Side-chain swaps in a minibinder against a ferritin/DPS domain-containing protein

The target is a ferritin/DPS domain-containing protein: MSDNVKEILNQVVATQGLLYTKLHQYHWYVKGPQFFSLHEEYEDLYKKTAEDFDEVAERLLIIGGHPYATLKEFIDNSIIEENTANTKLGEEETVRASVKDLKAYTDLLDKAVKLTDEEGDDVSNDLLIAVKTDVDEAIWMLQAFLGNEATDQVN

The starting minibinder is: DLWDRLMRAFRHYRRLKRPYRRARRRGADATAAGRRRLRRDKRRVKRAFRRFRRILAAYQRARRQ

The predicted pose of the binder on its target:
Amino acid sequence: MSDNVKEILNQVVATQGLLYTKLHQYHWYVKGPQFFSLHEEYEDLYKKTAEDFDEVAERLLIIGGHPYATLKEFIDNSIIEENTANTKLGEEETVRASVKDLKAYTDLLDKAVKLTDEEGDDVSNDLLIAVKTDVDEAIWMLQAFLGNEATDQVN
Amino acid sequence: DLWDRLMRAFRHYRRLKRPYRRARRRGADATAAGRRRLRRDKRRVKRAFRRFRRILAAYQRARRQ
Repeated sequence: MSDNVKEILNQVVATQGLLYTKLHQYHWYVKGPQFFSLHEEYEDLYKKTAEDFDEVAERLLIIGGHPYATLKEFIDNSIIEENTANTKLGEEETVRASVKDLKAYTDLLDKAVKLTDEEGDDVSNDLLIAVKTDVDEAIWMLQAFLGNEATDQVN
Repeated sequence: DLWDRLMRAFRHYRRLKRPYRRARRRGADATAAGRRRLRRDKRRVKRAFRRFRRILAAYQRARRQ
């Protein structure tokens, strides 16, 4: 298995590790008229992220890689960034912030799907497609909340 | 409220779709009984998806007004 597949899977792991914490920020601090449904959706999302995180990290071990496993490694190698202001956002702003991160995440997953296909790593490719499918559906629903199409940009 | 109805329909669709997708990936269509279960589950997923899409369209119209 090439080092490129291991590297991109580990970038996915780091991104999932940080995203897990960011989704908890929204889950804990969301407030507004849609509190109950957004509170539950952020919980569903971080639980799904944790399940996917474990699967990608274990796949990385199986192919001879070494998953990132510390908070510093997640921060340093993630394609999304921490934001301490996330505890101060109104509910619509938390949705925009989530969409921004999830779009970066699905773009990384798209690159990983293409790379694993090129490398003939069918098992990693299949896993990443399933993860990306679920992320893309989450983006679609959160964009609907904003009155947007799934592919619209957010600020 | 309409957003809450949308999210409930979406979650219902997800609850049906994910086990169906898993069963397909695991080769449940290898037996006649498995193929029958997959056809039934596919119909349930399609029905849930159509309901979800109708509520989504309603939500999108309400947002534009």

All structures and binding outcomes here are computer predictions, and none has been measured in an experiment.

The first variant swaps R to Q at position 18 and R to L at position 53 of the binder, and predicted affinity is about the same. In the binder's first helix, R18 lies against the target's K48 and forms a salt bridge with D134, whereas neutral Q18 only hydrogen-bonds to D134. In the second helix, L53 rests on the target's W140 as arginine does. Neither charge seems essential. The starting design remains the parent sequence, the one on which new swaps are made.

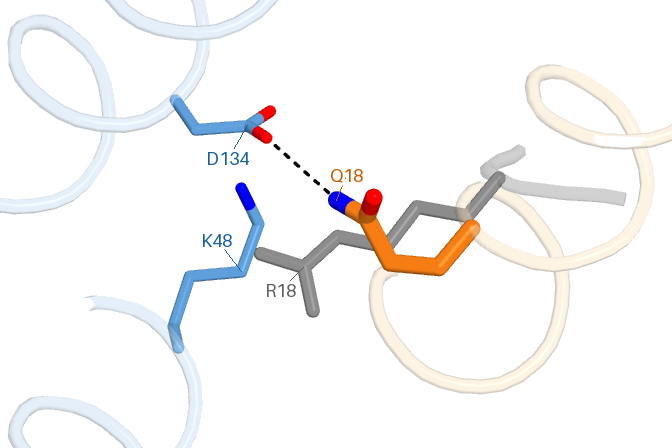
R to Q at position 18 near K48 and D134, with the old side chain gray, the new one orange and target residues blue. These views use one predicted model apiece and draw its polar contacts as dashes; the discussion ignores those that don't recur across predictions.

Swapping R to Y at position 25 and R to D at position 63 lowers predicted affinity. In the parent sequence, R25 pairs with the target's D126, and R63 hydrogen-bonds to the target backbone at F145 and L146. Tyrosine has no positive charge and aspartate cannot donate those hydrogen bonds, so either swap could be responsible. The variant cannot be placed reliably on the target, leaving its contacts unknown.

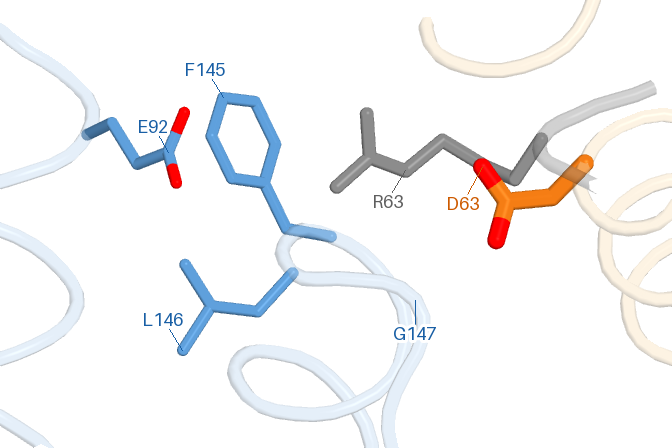
R to D at position 63, with the target's E92, F145, L146 and G147.

With W to F at position 3 and R to D at position 21, predicted affinity holds steady. Like tryptophan, the binder's F3 sits against the target's Q34 and F145, and it touches S37 without the former hydrogen bond. D21 gives up arginine's salt bridge to the target's D134, which appears dispensable here, perhaps because other basic residues on the binder also reach D134.

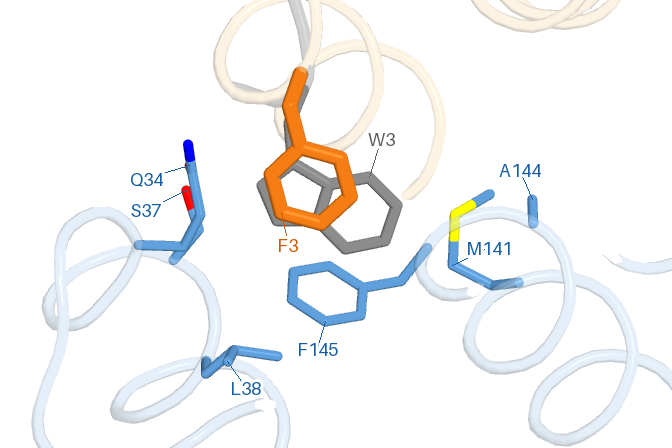
W to F at position 3, with target residues including Q34, S37 and F145.

A variant with Y to L at position 13 and R to E at position 14 is predicted to bind more weakly. The parent's Y13 hydrogen-bonds to the target's E137, while R14 forms salt bridges with E41 and D44. There is no dependable model of the new complex, but leucine lacks the hydroxyl and glutamate would bring negative charge to an acidic patch. Both are plausible costs.

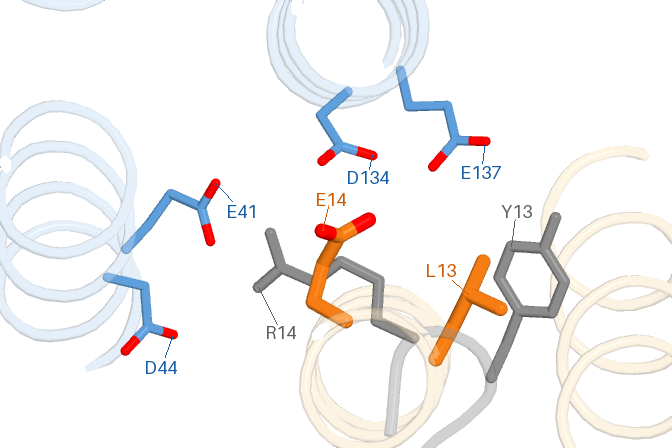
Y to L at position 13 and R to E at position 14, with the target's E41, D44, D134 and E137.

Next come F to R at position 10 and R to L at position 53, and predicted affinity decreases sharply. The binder's F10 normally lies against the target's E137 and M141; where arginine would sit is uncertain. Since L53 is tolerated in the first variant, suspicion falls on position 10, where a flexible, charged side chain is probably a poor substitute for a flat ring against methionine.

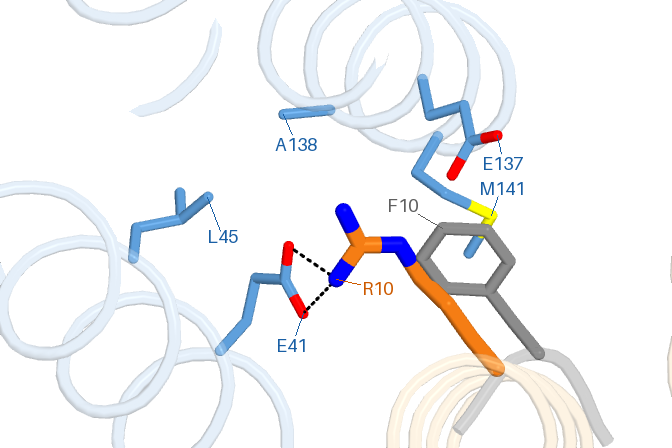
F to R at position 10, with target residues including E137, A138 and M141.

Changing W to A at position 3 and D to N at position 4 makes little difference to predicted affinity. The small A3 still touches the target's Q34 but no longer reaches F145 or S37, while N4 preserves aspartate's hydrogen bond to S37. Elsewhere, the binder's R11 loses salt bridges to the target's E41 and D44, and its R15 picks up D44. A large ring at position 3 does not seem to be required.

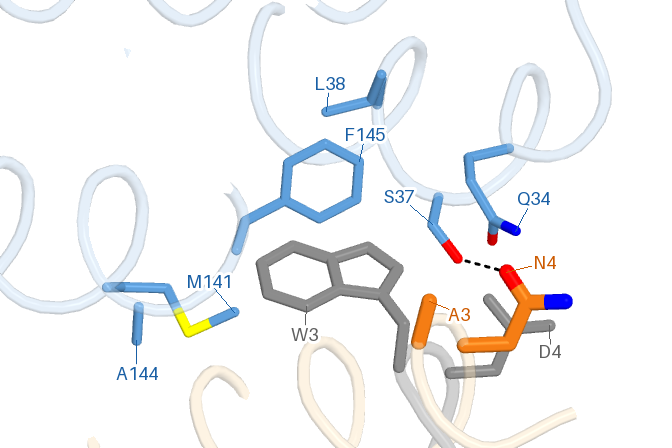
W to A at position 3 and D to N at position 4, with target residues including Q34, S37 and F145.

For R to Y at position 11 together with Y to M at position 13, predicted affinity is much lower. In the parent sequence, R11 meets the target's acidic cluster of E40, E41 and D44. Tyrosine cannot supply that charge, and methionine cannot reproduce Y13's hydrogen bond to the target's E137. With both changed at once and no trustworthy structure, their shares of the loss are unclear.

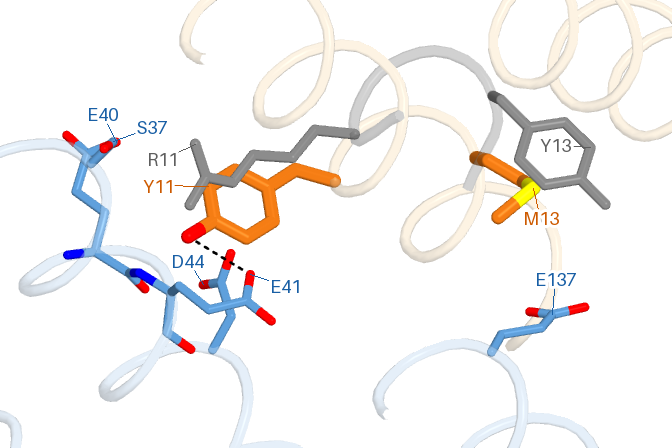
R to Y at position 11 and Y to M at position 13, with the target's S37, E40, E41, D44 and E137.

Swapping L to F at position 6 and F to V at position 10 decreases predicted affinity. The parent's L6 and F10 sit a helical turn apart, and both touch the target's M141. The replacements are still hydrophobic, one larger and one smaller, which suggests that shape matters around this methionine. The modelled arrangement is too uncertain to confirm that.

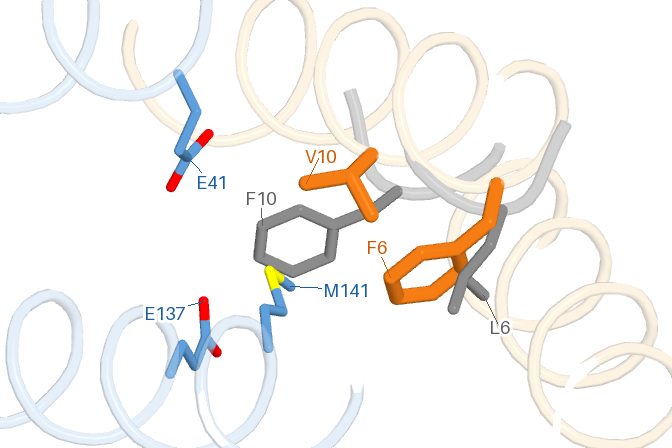
L to F at position 6 and F to V at position 10, with the target's E41, E137 and M141.

The variant carrying L to K at position 6 and R to H at position 25 is also predicted to bind more weakly. Lysine would put a charge where leucine meets the target's nonpolar M141. Histidine, shorter than arginine and mostly neutral, is unlikely to keep the salt bridge to the target's D126. Both explanations rest on the parent's contacts, since the variant's placement is unresolved.

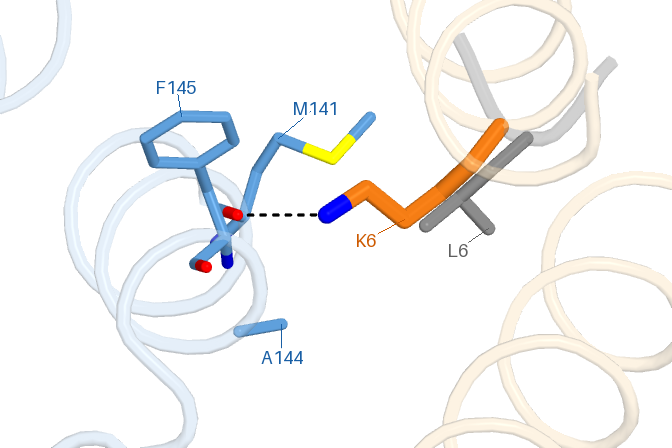
L to K at position 6, with the target's M141, A144 and F145.

With R to V at position 14 and Y to E at position 59, predicted affinity decreases steeply. Valine cannot pair with the target's E41 and D44 as R14 does. On the binder's second helix, Y59 covers the target's A144 and F145 and hydrogen-bonds to the F145 backbone, jobs that suit glutamate poorly. No reliable complex emerges, and either loss could matter.

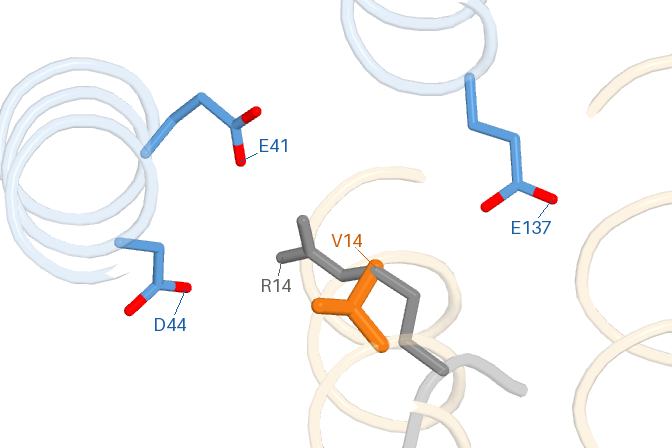
R to V at position 14, with the target's E41, D44 and E137.

Combining L to Y at position 6 with Y to H at position 13 gives lower predicted affinity. Tyrosine is bulkier and more polar than the leucine beside the target's M141, and histidine may be too short to reach the target's E137 as Y13 does. The new contacts cannot be read with confidence. The starting design is still the parent sequence.

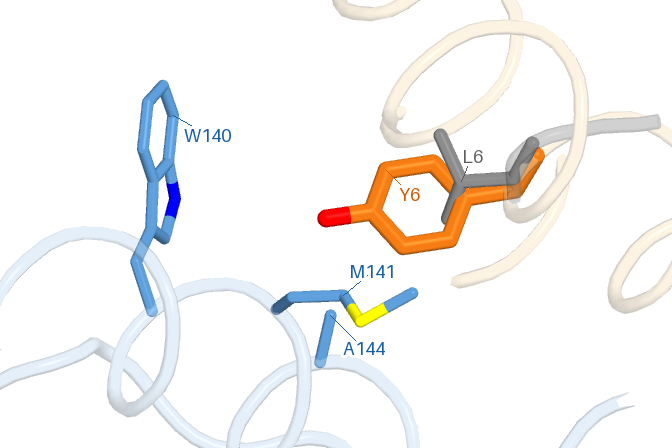
L to Y at position 6, with the target's W140, M141 and A144.

Swapping D to N at position 1 and F to V at position 52 increases predicted affinity by a large margin. At the binder's tip, N1 keeps the hydrogen bond to the target's Q34 while shedding a negative charge. In the second helix, F52 touches the target's W140 and M141, whereas V52 touches only W140. Less negative charge may suit this acidic surface, or a smaller side chain may fit more easily beside tryptophan, but the contacts do not explain the gain and neither swap is tested alone. This variant becomes the parent sequence.

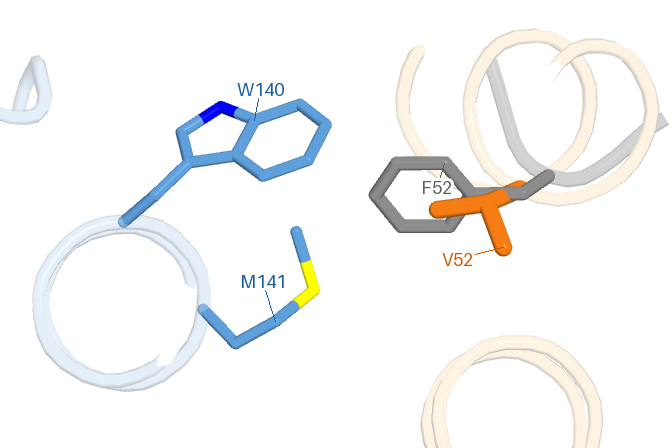
F to V at position 52, with the target's W140 and M141.

Adding W to F at position 3 and R to Y at position 18 gives a variant that is predicted to bind more tightly. The binder's F3 loses tryptophan's hydrogen bond but nestles against the target's Q34, S37, F145 and now L38. Y18 trades the salt bridge with the target's D134 for packing against it, and stays in touch with K48. The binder's M7 and V52 also gain contact with the target's M141. Closer packing may be the reason, though F3 also appears in an earlier variant with no net gain and cannot be credited alone. Both swaps join the parent sequence.

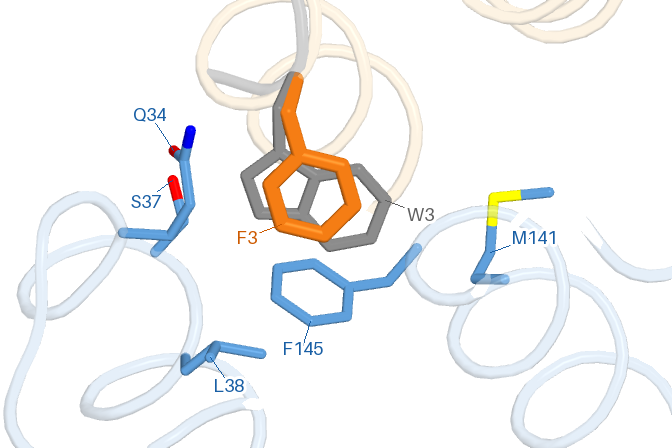
W to F at position 3, with the target's Q34, S37, L38, M141 and F145.

After R to K at position 11 and I to V at position 55, predicted affinity is essentially unchanged. Lysine keeps the positive charge and the salt bridges to the target's E40 and D44. Position 55, in the binder's second helix, makes no lasting contact with the target as either residue. Neither swap is carried forward.

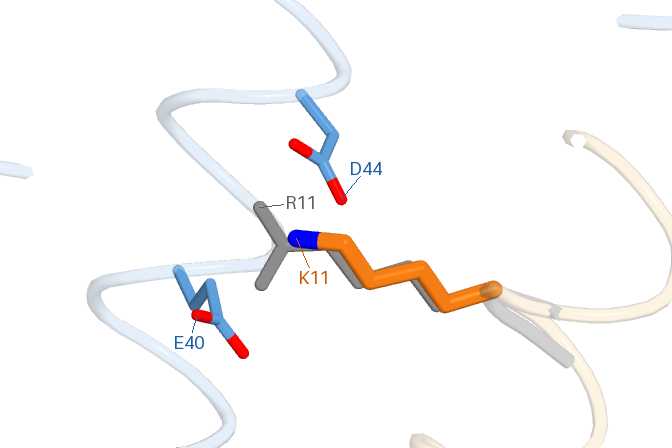
R to K at position 11, with the target's E40 and D44.

A variant with D to H at position 4 and R to N at position 11 is predicted to bind about as tightly as the parent sequence. H4 maintains the hydrogen bond to the target's S37. N11 replaces the salt bridges to the target's E40 and D44 with a hydrogen bond to D44, so charge at position 11 appears optional in this setting. The earlier loss with Y11 and M13 may therefore reflect tyrosine's bulk at position 11 or the removal of Y13. The parent sequence stays the same.

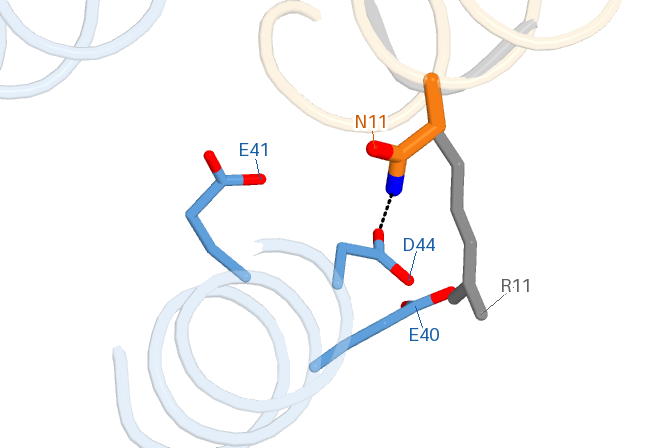
R to N at position 11, with the target's E40, E41 and D44.

With L to A at position 6 and K to R at position 17, predicted affinity is much lower. R17 retains lysine's salt bridges to the target's D134 and E137, but A6 only grazes M141. The binder's V52 also loses that methionine, although its L56 gains contact there. Poorer packing at position 6 is the likelier cause, though a cost from R17 cannot be excluded. These swaps are dropped.

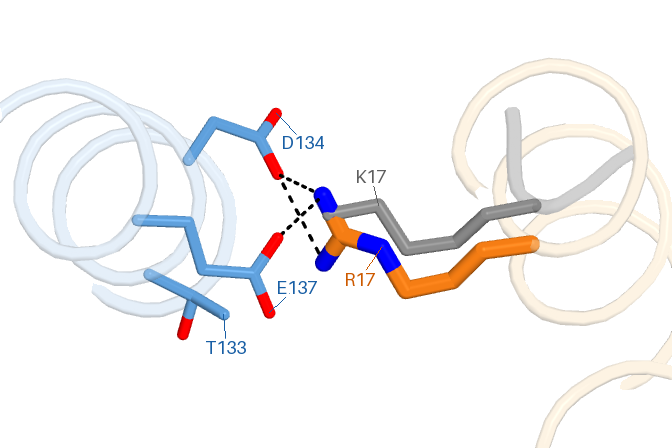
K to R at position 17, with the target's T133, D134 and E137.

The best design overall carries N1, F3, Y18 and V52, and has a confidently modelled interface with much higher predicted affinity than the start: NLFDRLMRAFRHYRRLKYPYRRARRRGADATAAGRRRLRRDKRRVKRAFRRVRRILAAYQRARRQ

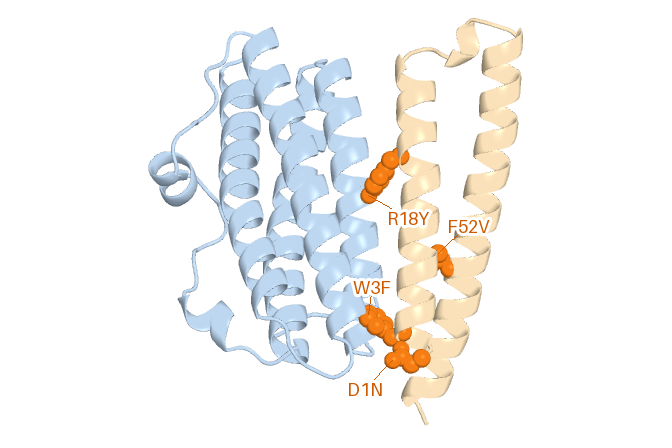
The final complex, with the target pale blue, the binder pale orange and the side chains that differ from the start as orange spheres.

The predictions favor a binder that fits nonpolar side chains around the target's W140, M141 and F145. That means leucine at binder position 6 and phenylalanine at 10 against M141, valine at 52 against W140, and tyrosine at 59 over A144 and F145. The gains come in pairs, N1 with V52 and F3 with Y18, so each pair is best kept together.

Along the target's acidic stretch, the predictions favor basic and hydrogen-bonding partners: the binder's R14 for E41, Y13 for E137, K17 for D134 and E137, and R25 for D126. Its R63 adds hydrogen bonds to the target backbone at F145 and L146. Positions 3, 4, 18, 21 and 53 are more forgiving, and position 11 accepts lysine or asparagine.

The main things to avoid are changing the size or polarity of L6, replacing F10, Y13, R14 or R25, and putting acidic residues at positions 14, 59 or 63. Every variant that does so has lower predicted affinity, though each carries two swaps, so the case against any single one remains an inference.